How do you hold on to a surface made of strands and loops, where small hydrophobic side chains lie among charged groups and exposed backbone? A binder has to cover the greasy parts without leaving the polar ones short of partners. That was the problem posed by today's target, a spike base protein of the RCAP_Rcc01079 family from an unclassified Mesorhizobium.

Here is the target's sequence: MPERPVSTPPVLAGGPLSIADIAKSAGYSAPASSQKLVVPNDTADLPSGVCKALEVIAAGDISSIAENDTVAVNRSAVAAGTIIQVRIRRVNATGTTATVVALY

And here is the starting design, an 89-residue minibinder: SSSSKSYISYDELAKALVRAIQLAREEGMSKKIIESIPQIALQVLIKFSSKEEVSKKEIIRELEKAFEEAGLKEDGEEFLELFEELLND

Predicted structure:
Amino acid sequence: MPERPVSTPPVLAGGPLSIADIAKSAGYSAPASSQKLVVPNDTADLPSGVCKALEVIAAGDISSIAENDTVAVNRSAVAAGTIIQVRIRRVNATGTTATVVALY
Amino acid sequence: SSSSKSYISYDELAKALVRAIQLAREEGMSKKIIESIPQIALQVLIKFSSKEEVSKKEIIRELEKAFEEAGLKEDGEEFLELFEELLND
């Protein structure tokens, strides 16, 4: 039998990955299991919570606030069929003329 | 300006539905309807997604059918009246 000393496993720079880090990454990359029409709203976040992505089903502008942001990002003339693969917390009524579906 | 055209584009349909839902919330339609309308609207939008233009008459028929299938035929009448005004305005 080979004789190798048992050594301490190497530790990744910055420490070990947490279970929460792994679960978040896996959840973000999983296929969406539901789709909900977005009704843009300047004062309320998406009623079903932070989505995985937005799908554009009628072209136009989009003003949205991502999960970890406080300031909207505005996109102009987004074509139907576009997937915005960003976790979105809110889609503003002001600045949104596209029709979008939130994917969960 | 006012329009009595019998057809609208898919994009006009999508905008009108979202606008009607926003107005329904602002007018304080029942919580039961407000919570159901977005999925019903999406169901209808998917049915017409391959068409560039859609008959207003067919749109209303499909919305009525979708409300009836959801058990909301009577509850949906107020929303349909609002939506028809938007289509013809």

Nobody measured binding, so every structure and outcome you will meet is a computed prediction.

At the start, the binder's first helix set A14 against target T99 and gathered I21, Q22 and R25 around target V39, with Q22 also hydrogen bonding to the backbone of target P40. From the second helix, binder L42 rested against target Q35, K36 and V101. Every substitution was made in the binder, on the best design so far, which I'll call the parent sequence.

## Variant 1: D11L+Q39S

With D11L+Q39S in place, predicted binding was weaker than for the parent sequence. Binder D11, in the first helix, had grazed target A58 and A59, while binder Q39, in the second, had grazed target Q35. The variant could not be placed reliably, and such light contacts don't tell us which substitution hurt.

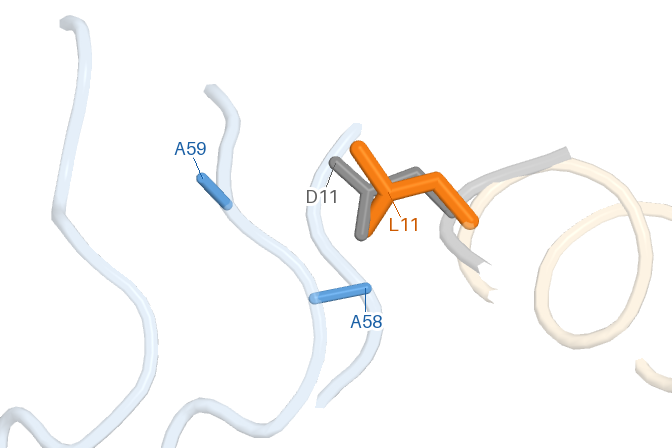
D11L beside target A58 and A59, with the old side chain gray, the new one orange and target residues blue. The close-ups each come from a single predicted structure, whose polar contacts are dashed; a bond that most other predictions lack is treated as absent in the text.

## Variant 2: L45F

Swapping in L45F gave a much weaker predicted binder. Binder L45, in the second helix, had lightly touched target L37, I57 and T99. A larger hydrophobic group might seem suited to that patch, but no dependable complex emerged. Perhaps the rigid ring needed more room than there was.

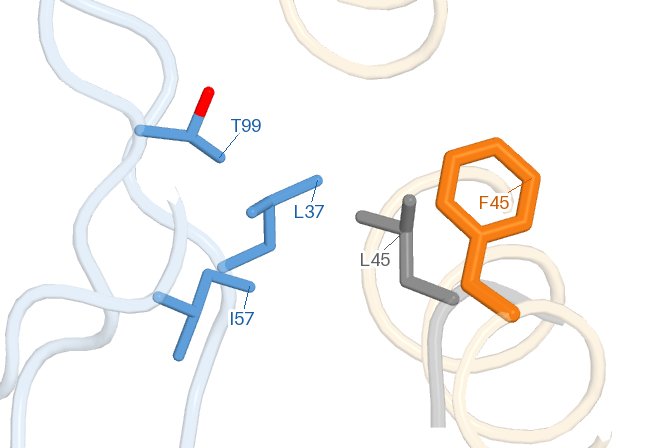
L45F laid onto the parent's pose, with target L37, I57 and T99.

## Variant 3: Y10F+L45Y

For Y10F+L45Y, the computed verdict was strongly destabilizing for binding. Binder Y10, which had skimmed target I57, lost its hydroxyl, and position 45 again received a ring. The binder's placement became uncertain. That fits a dislike of aromatics at 45, although Y10F may have contributed.

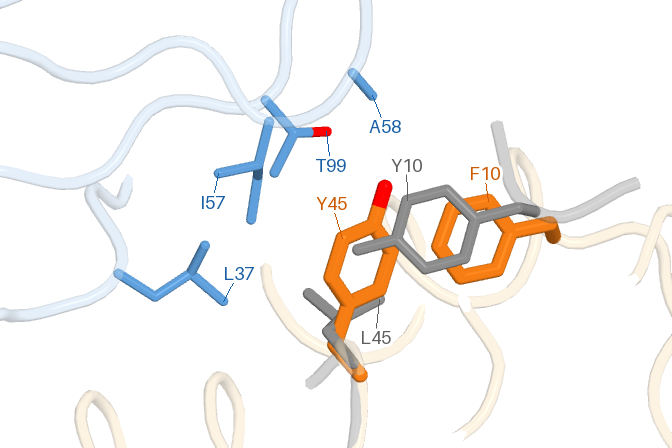
Y10F+L45Y with target L37, I57, A58 and T99.

## Variant 4: I21Y

The prediction was that I21Y weakened binding greatly. Binder I21 had lain against target V39, one aliphatic side chain on another, and with tyrosine there was no trustworthy bound arrangement. I would infer that a long ring with a polar tip suited that small contact poorly.

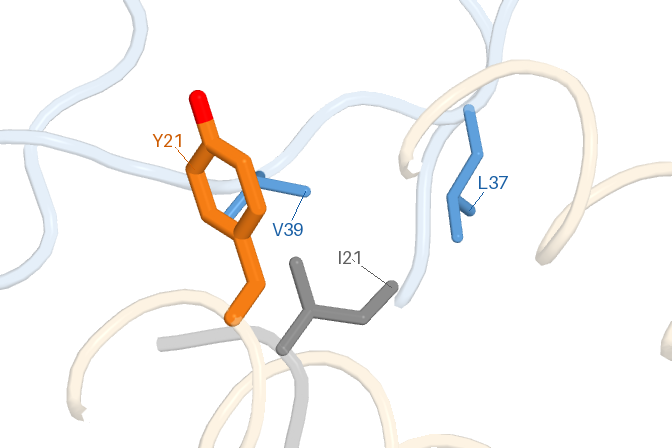
I21Y with target L37 and V39.

## Variant 5: D11S+A41K

Computed against the parent sequence, D11S+A41K came out strongly negative for binding. Binder D11 had only brushed target A58 and A59, as had A41, in the binder's second helix, target L37. No clear docking remained. Lysine may have forced bulk and charge against that leucine, but neither substitution was tried alone.

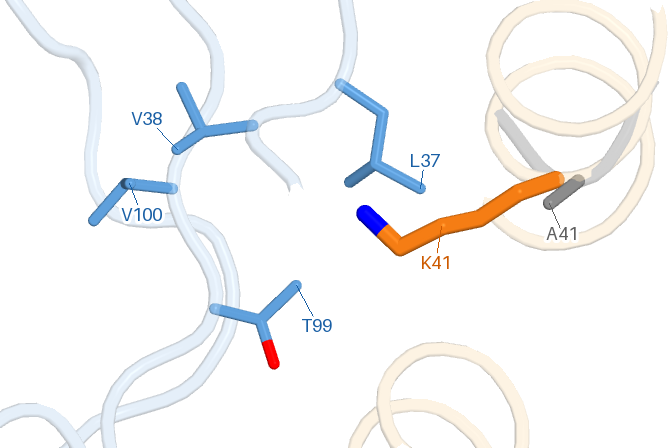
A41K laid onto the parent's pose, with target L37, V38, T99 and V100.

## Variant 6: A14L

Here was the call for A14L: predicted binding was sharply down. The methyl group of binder A14 had sat against target T99, and with leucine the complex was no longer well defined. Probably the helix approached this strand too closely to admit a larger side chain.

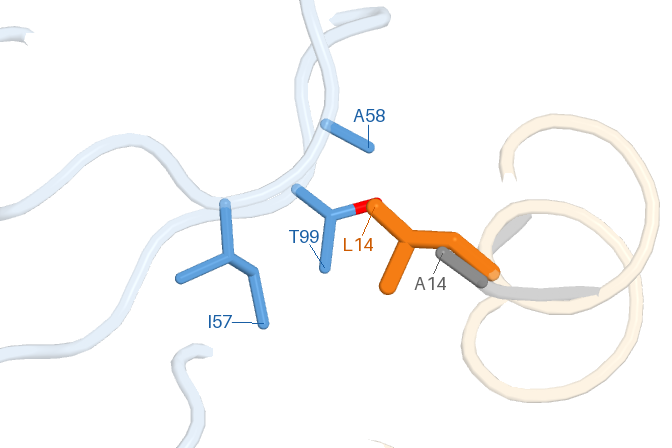
A14L overlaid on the parent's pose, with target I57, A58 and T99.

## Variant 7: Q22L

With Q22L in place, modelled binding was far weaker. Binder Q22 had both leaned on target V39 and hydrogen bonded to the backbone of target P40. Leucine's side chain cannot make that bond, which may be why the variant found no convincing position. The starting design was still the parent sequence.

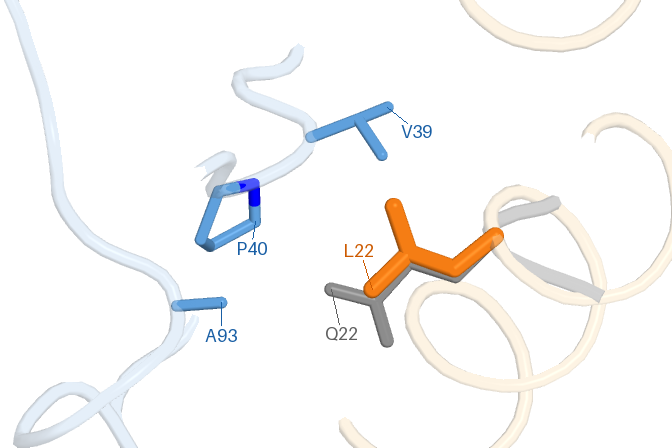
Q22L overlaid on the parent's pose, with target V39, P40 and A93.

## Variant 8: I21L+L87M

Swapping in I21L+L87M produced a stronger predicted binder. Binder L21 kept the contact with target V39, while position 87, in the fourth helix, had no lasting target contact before or after. Elsewhere, binder L45 settled against target L37, and binder R25 stopped leaning on target V39.

Leucine branches farther from the backbone than isoleucine and generally favors helices, so it is tempting to credit I21L. But the substitutions were never separated, and both were carried forward.

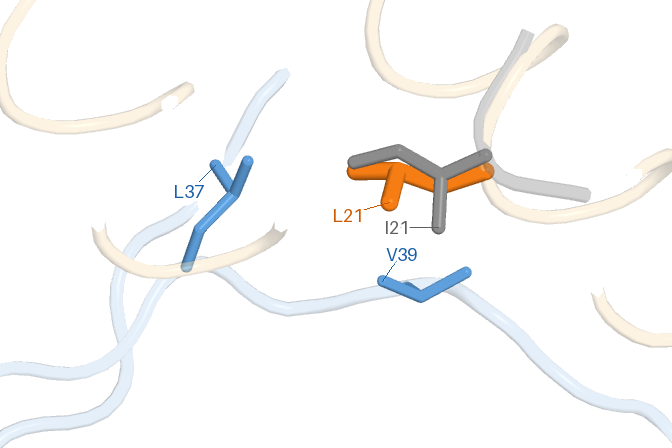
I21L with target L37 and V39.

## Variant 9: P38D

For P38D, the computed verdict was destabilizing for binding. Binder P38, in the second helix, had just reached target L37 and V39. Aspartate pressed against target K36 and L37 and hydrogen bonded to the latter's backbone. Binder Y10 also gained a bond to the backbone of target I57 and contact with target A58.

However, binder V18 shifted from target L37 to V39, binder L21 left that valine, and binder Q22 lost its bond to target P40. The new contacts apparently did not repay the loss of the old ones.

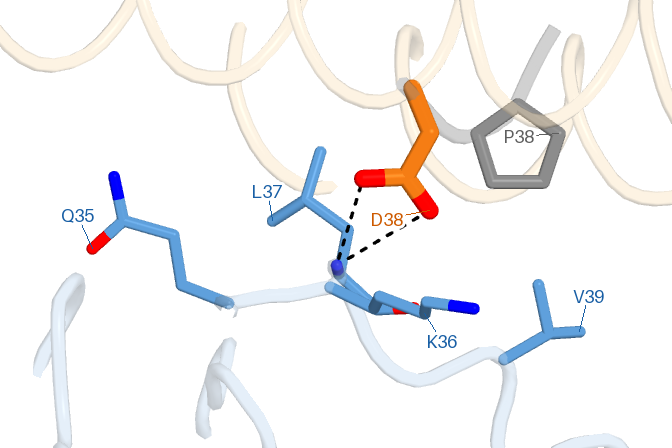
P38D with target Q35, K36, L37 and V39.

## Variant 10: P38A

The prediction was that P38A strengthened binding greatly. Like proline, alanine only grazed target L37 and V39, and the differences appeared elsewhere. Binder R25 gained a hydrogen bond to the backbone of target V39, and binder K31 and E35 met target P47, although binder L45 eased off target L37.

Removing a proline may have relaxed the helix. Since aspartate removed it too, a small, uncharged replacement probably mattered as well. P38A joined the parent sequence.

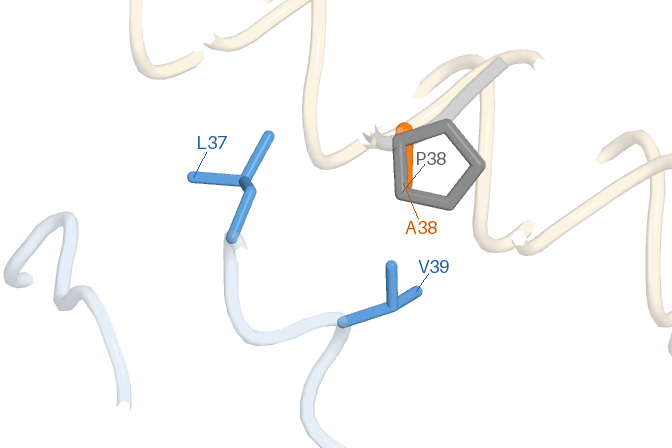
P38A with target L37 and V39.

## Variant 11: E35P

Computed against this new parent sequence, E35P was strongly negative for binding. Binder E35 had rested on target P47, and the variant had no reliable placement. Proline lacks a backbone amide hydrogen and may have distorted the second helix, though losing glutamate could itself have been costly.

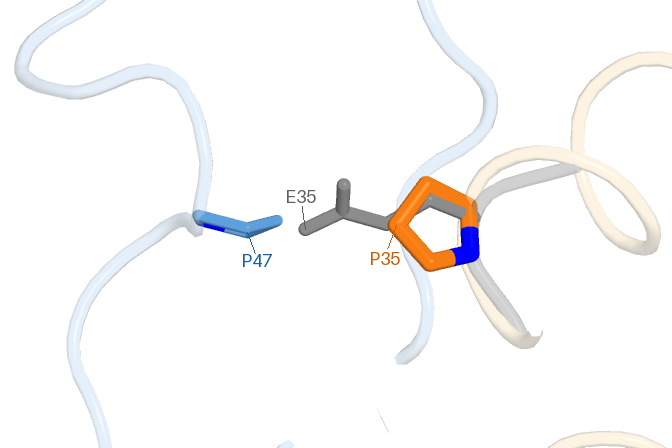
E35P laid onto the parent's pose, with target P47.

## Variant 12: Q39G

The call for Q39G was that predicted binding fell steeply. By now, binder Q39 was hydrogen bonding to the backbone of target Q35. Glycine removes the side chain and tends to loosen helices, and either effect could explain why the docking became uncertain.

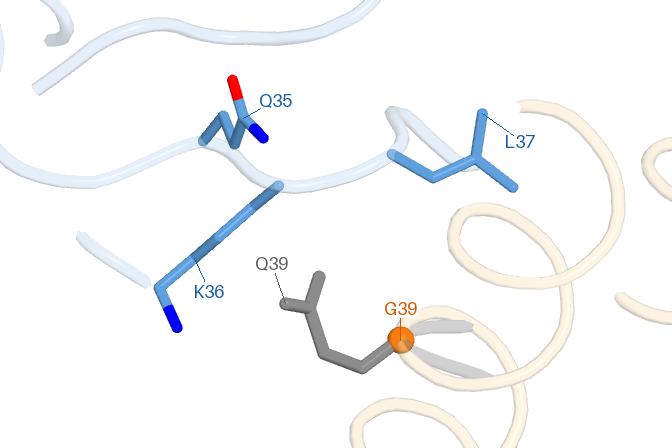
Q39G laid onto the parent's pose, with target Q35, K36 and L37.

## Variant 13: E35F

With E35F in place, expected binding was much weaker than for the parent sequence. The ring kept contact with target P47 and added target K36. Yet binder K31 came off target P47, and binder R25 lost its bond to the backbone of target V39. The added bulk may have nudged the binder away from those loops.

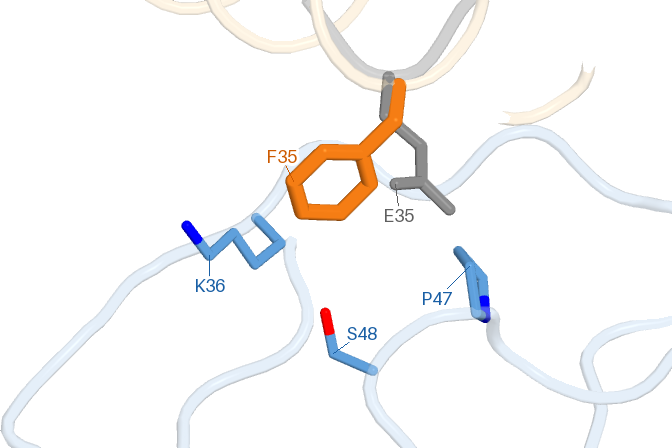
E35F with target K36, P47 and S48.

## Variant 14: E35K

Swapping in E35K left a far weaker predicted binder. Lysine still lay against target P47, but binder R25 lost its bonds to the backbone of target V39 and P40, along with its contact with target N41. Glutamate may have helped position that arginine, perhaps through its negative charge, which every replacement at 35 removed.

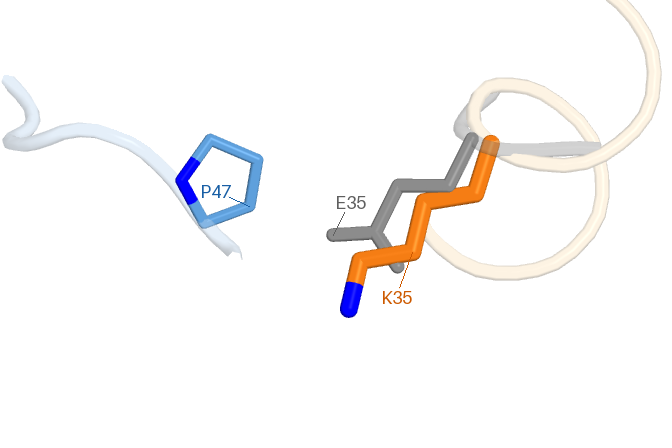
E35K with target P47.

## Variant 15: I46R

For I46R, the computed verdict was stabilizing for binding. Binder I46, in the second helix, had scarcely reached target Q35. Arginine hydrogen bonded to that glutamine and formed a salt bridge with target E55, while binder L45 returned to target L37. A long, positive side chain seems to have suited this polar part of the site, and I46R was carried forward.

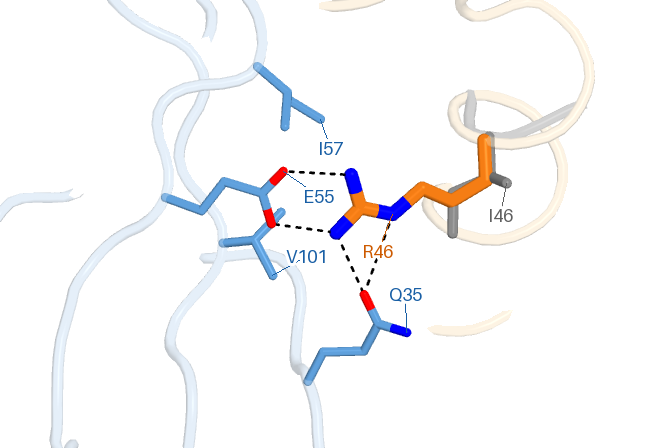
I46R with target Q35, E55, I57 and V101.

## Variant 16: Q39D

The prediction was that Q39D left binding about unchanged. Binder Q39 had bonded to the backbone of target Q35 and lain against target K36, whereas aspartate formed a salt bridge with that lysine. It looked like an even trade of polar interactions, and the parent sequence kept glutamine.

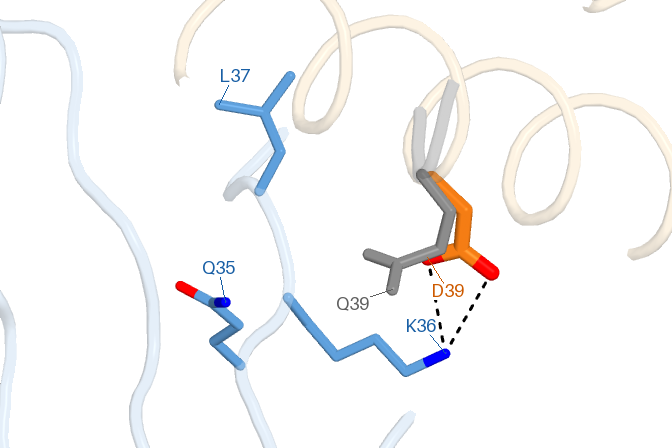
Q39D with target Q35, K36 and L37.

## Variant 17: L42I

Computed against the parent sequence, L42I was strongly negative for binding. Binder L42 had nestled among target Q35, K36 and V101, and its isomer gave no dependable complex. The two are similarly hydrophobic, so shape is the likely explanation: branching next to the backbone may have spoiled the fit.

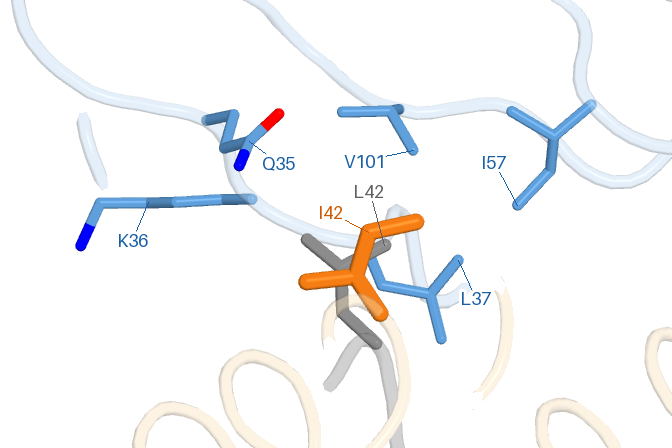
L42I with target Q35, K36, L37, I57 and V101.

## Variant 18: K15E+L45K

Here was the call for K15E+L45K: modelled binding was far down. Binder K15, in the first helix, had skimmed target T97 and T99, while binder L45 had covered target L37 and I57. No clear bound arrangement survived. I suspect the charge placed on that hydrophobic patch, but the charge reversal at 15 cannot be excluded.

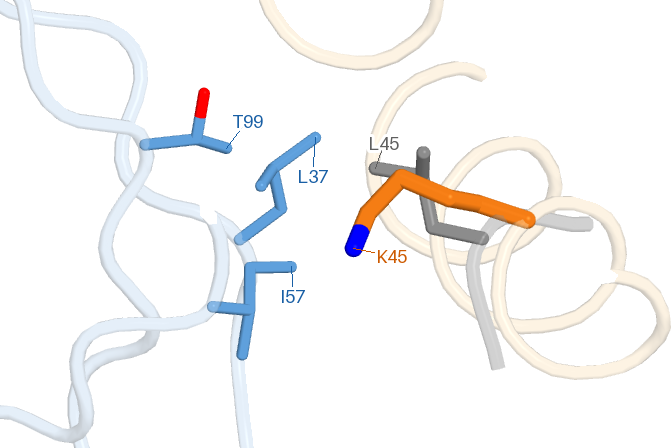
L45K overlaid on the parent's pose, with target L37, I57 and T99.

## Variant 19: D11E

With D11E in place, predicted binding was about the same as for the parent sequence. Binder D11 had brushed target A58, and glutamate brushed target A58 and A59. Keeping the charge while adding a methylene apparently mattered little at so light a contact, and aspartate stayed.

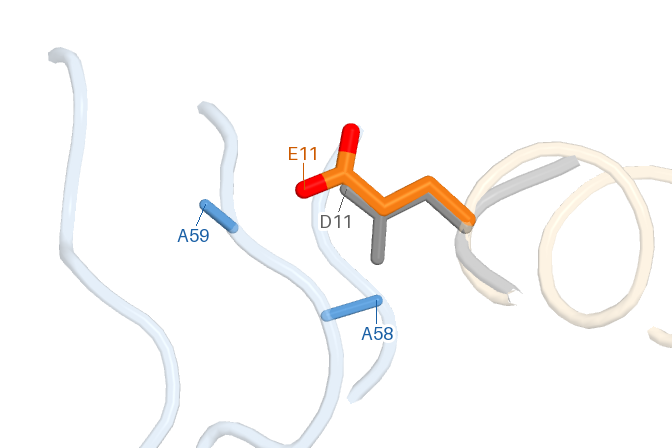
D11E with target A58 and A59.

## What the predictions favored

The best design carried I21L+P38A+I46R+L87M. It was predicted to bind far better than the start, with a confidently modelled interface.

Here is its sequence: SSSSKSYISYDELAKALVRALQLAREEGMSKKIIESIAQIALQVLRKFSSKEEVSKKEIIRELEKAFEEAGLKEDGEEFLELFEELMND

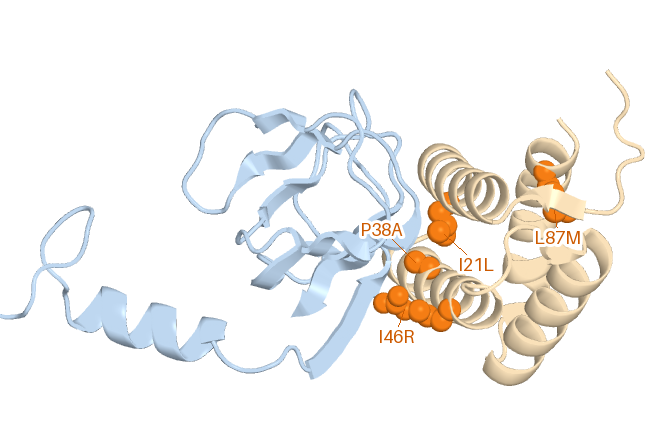
The final complex, with the target pale blue, the binder pale orange and side chains that differ from the start as orange spheres.

So what did this target want? The predictions favored closely fitted aliphatic side chains on two helices: binder A14 on target T99, V18 on target L37 and P40, L21 on target V39, L42 among target Q35, K36 and V101, and L45 on target L37 and I57. At binder position 38, they preferred alanine to proline or aspartate.

Around that core, they favored polar groups with partners. Binder Q22 and R25 bonded to the target's loop backbone, binder K31 and E35 met target P47, and binder R46 reached target Q35 and E55. Binder position 39 accepted either glutamine or aspartate.

Within the binder, the predictions argued against extra bulk at 14, aromatic rings at 21 or 45, leucine at 22, replacing the glutamate at 35, glycine at 39 and isoleucine at 42. Less certainly, since those substitutions came in pairs, they argued against lysine at 41 or 45, beside the target's hydrophobic patch.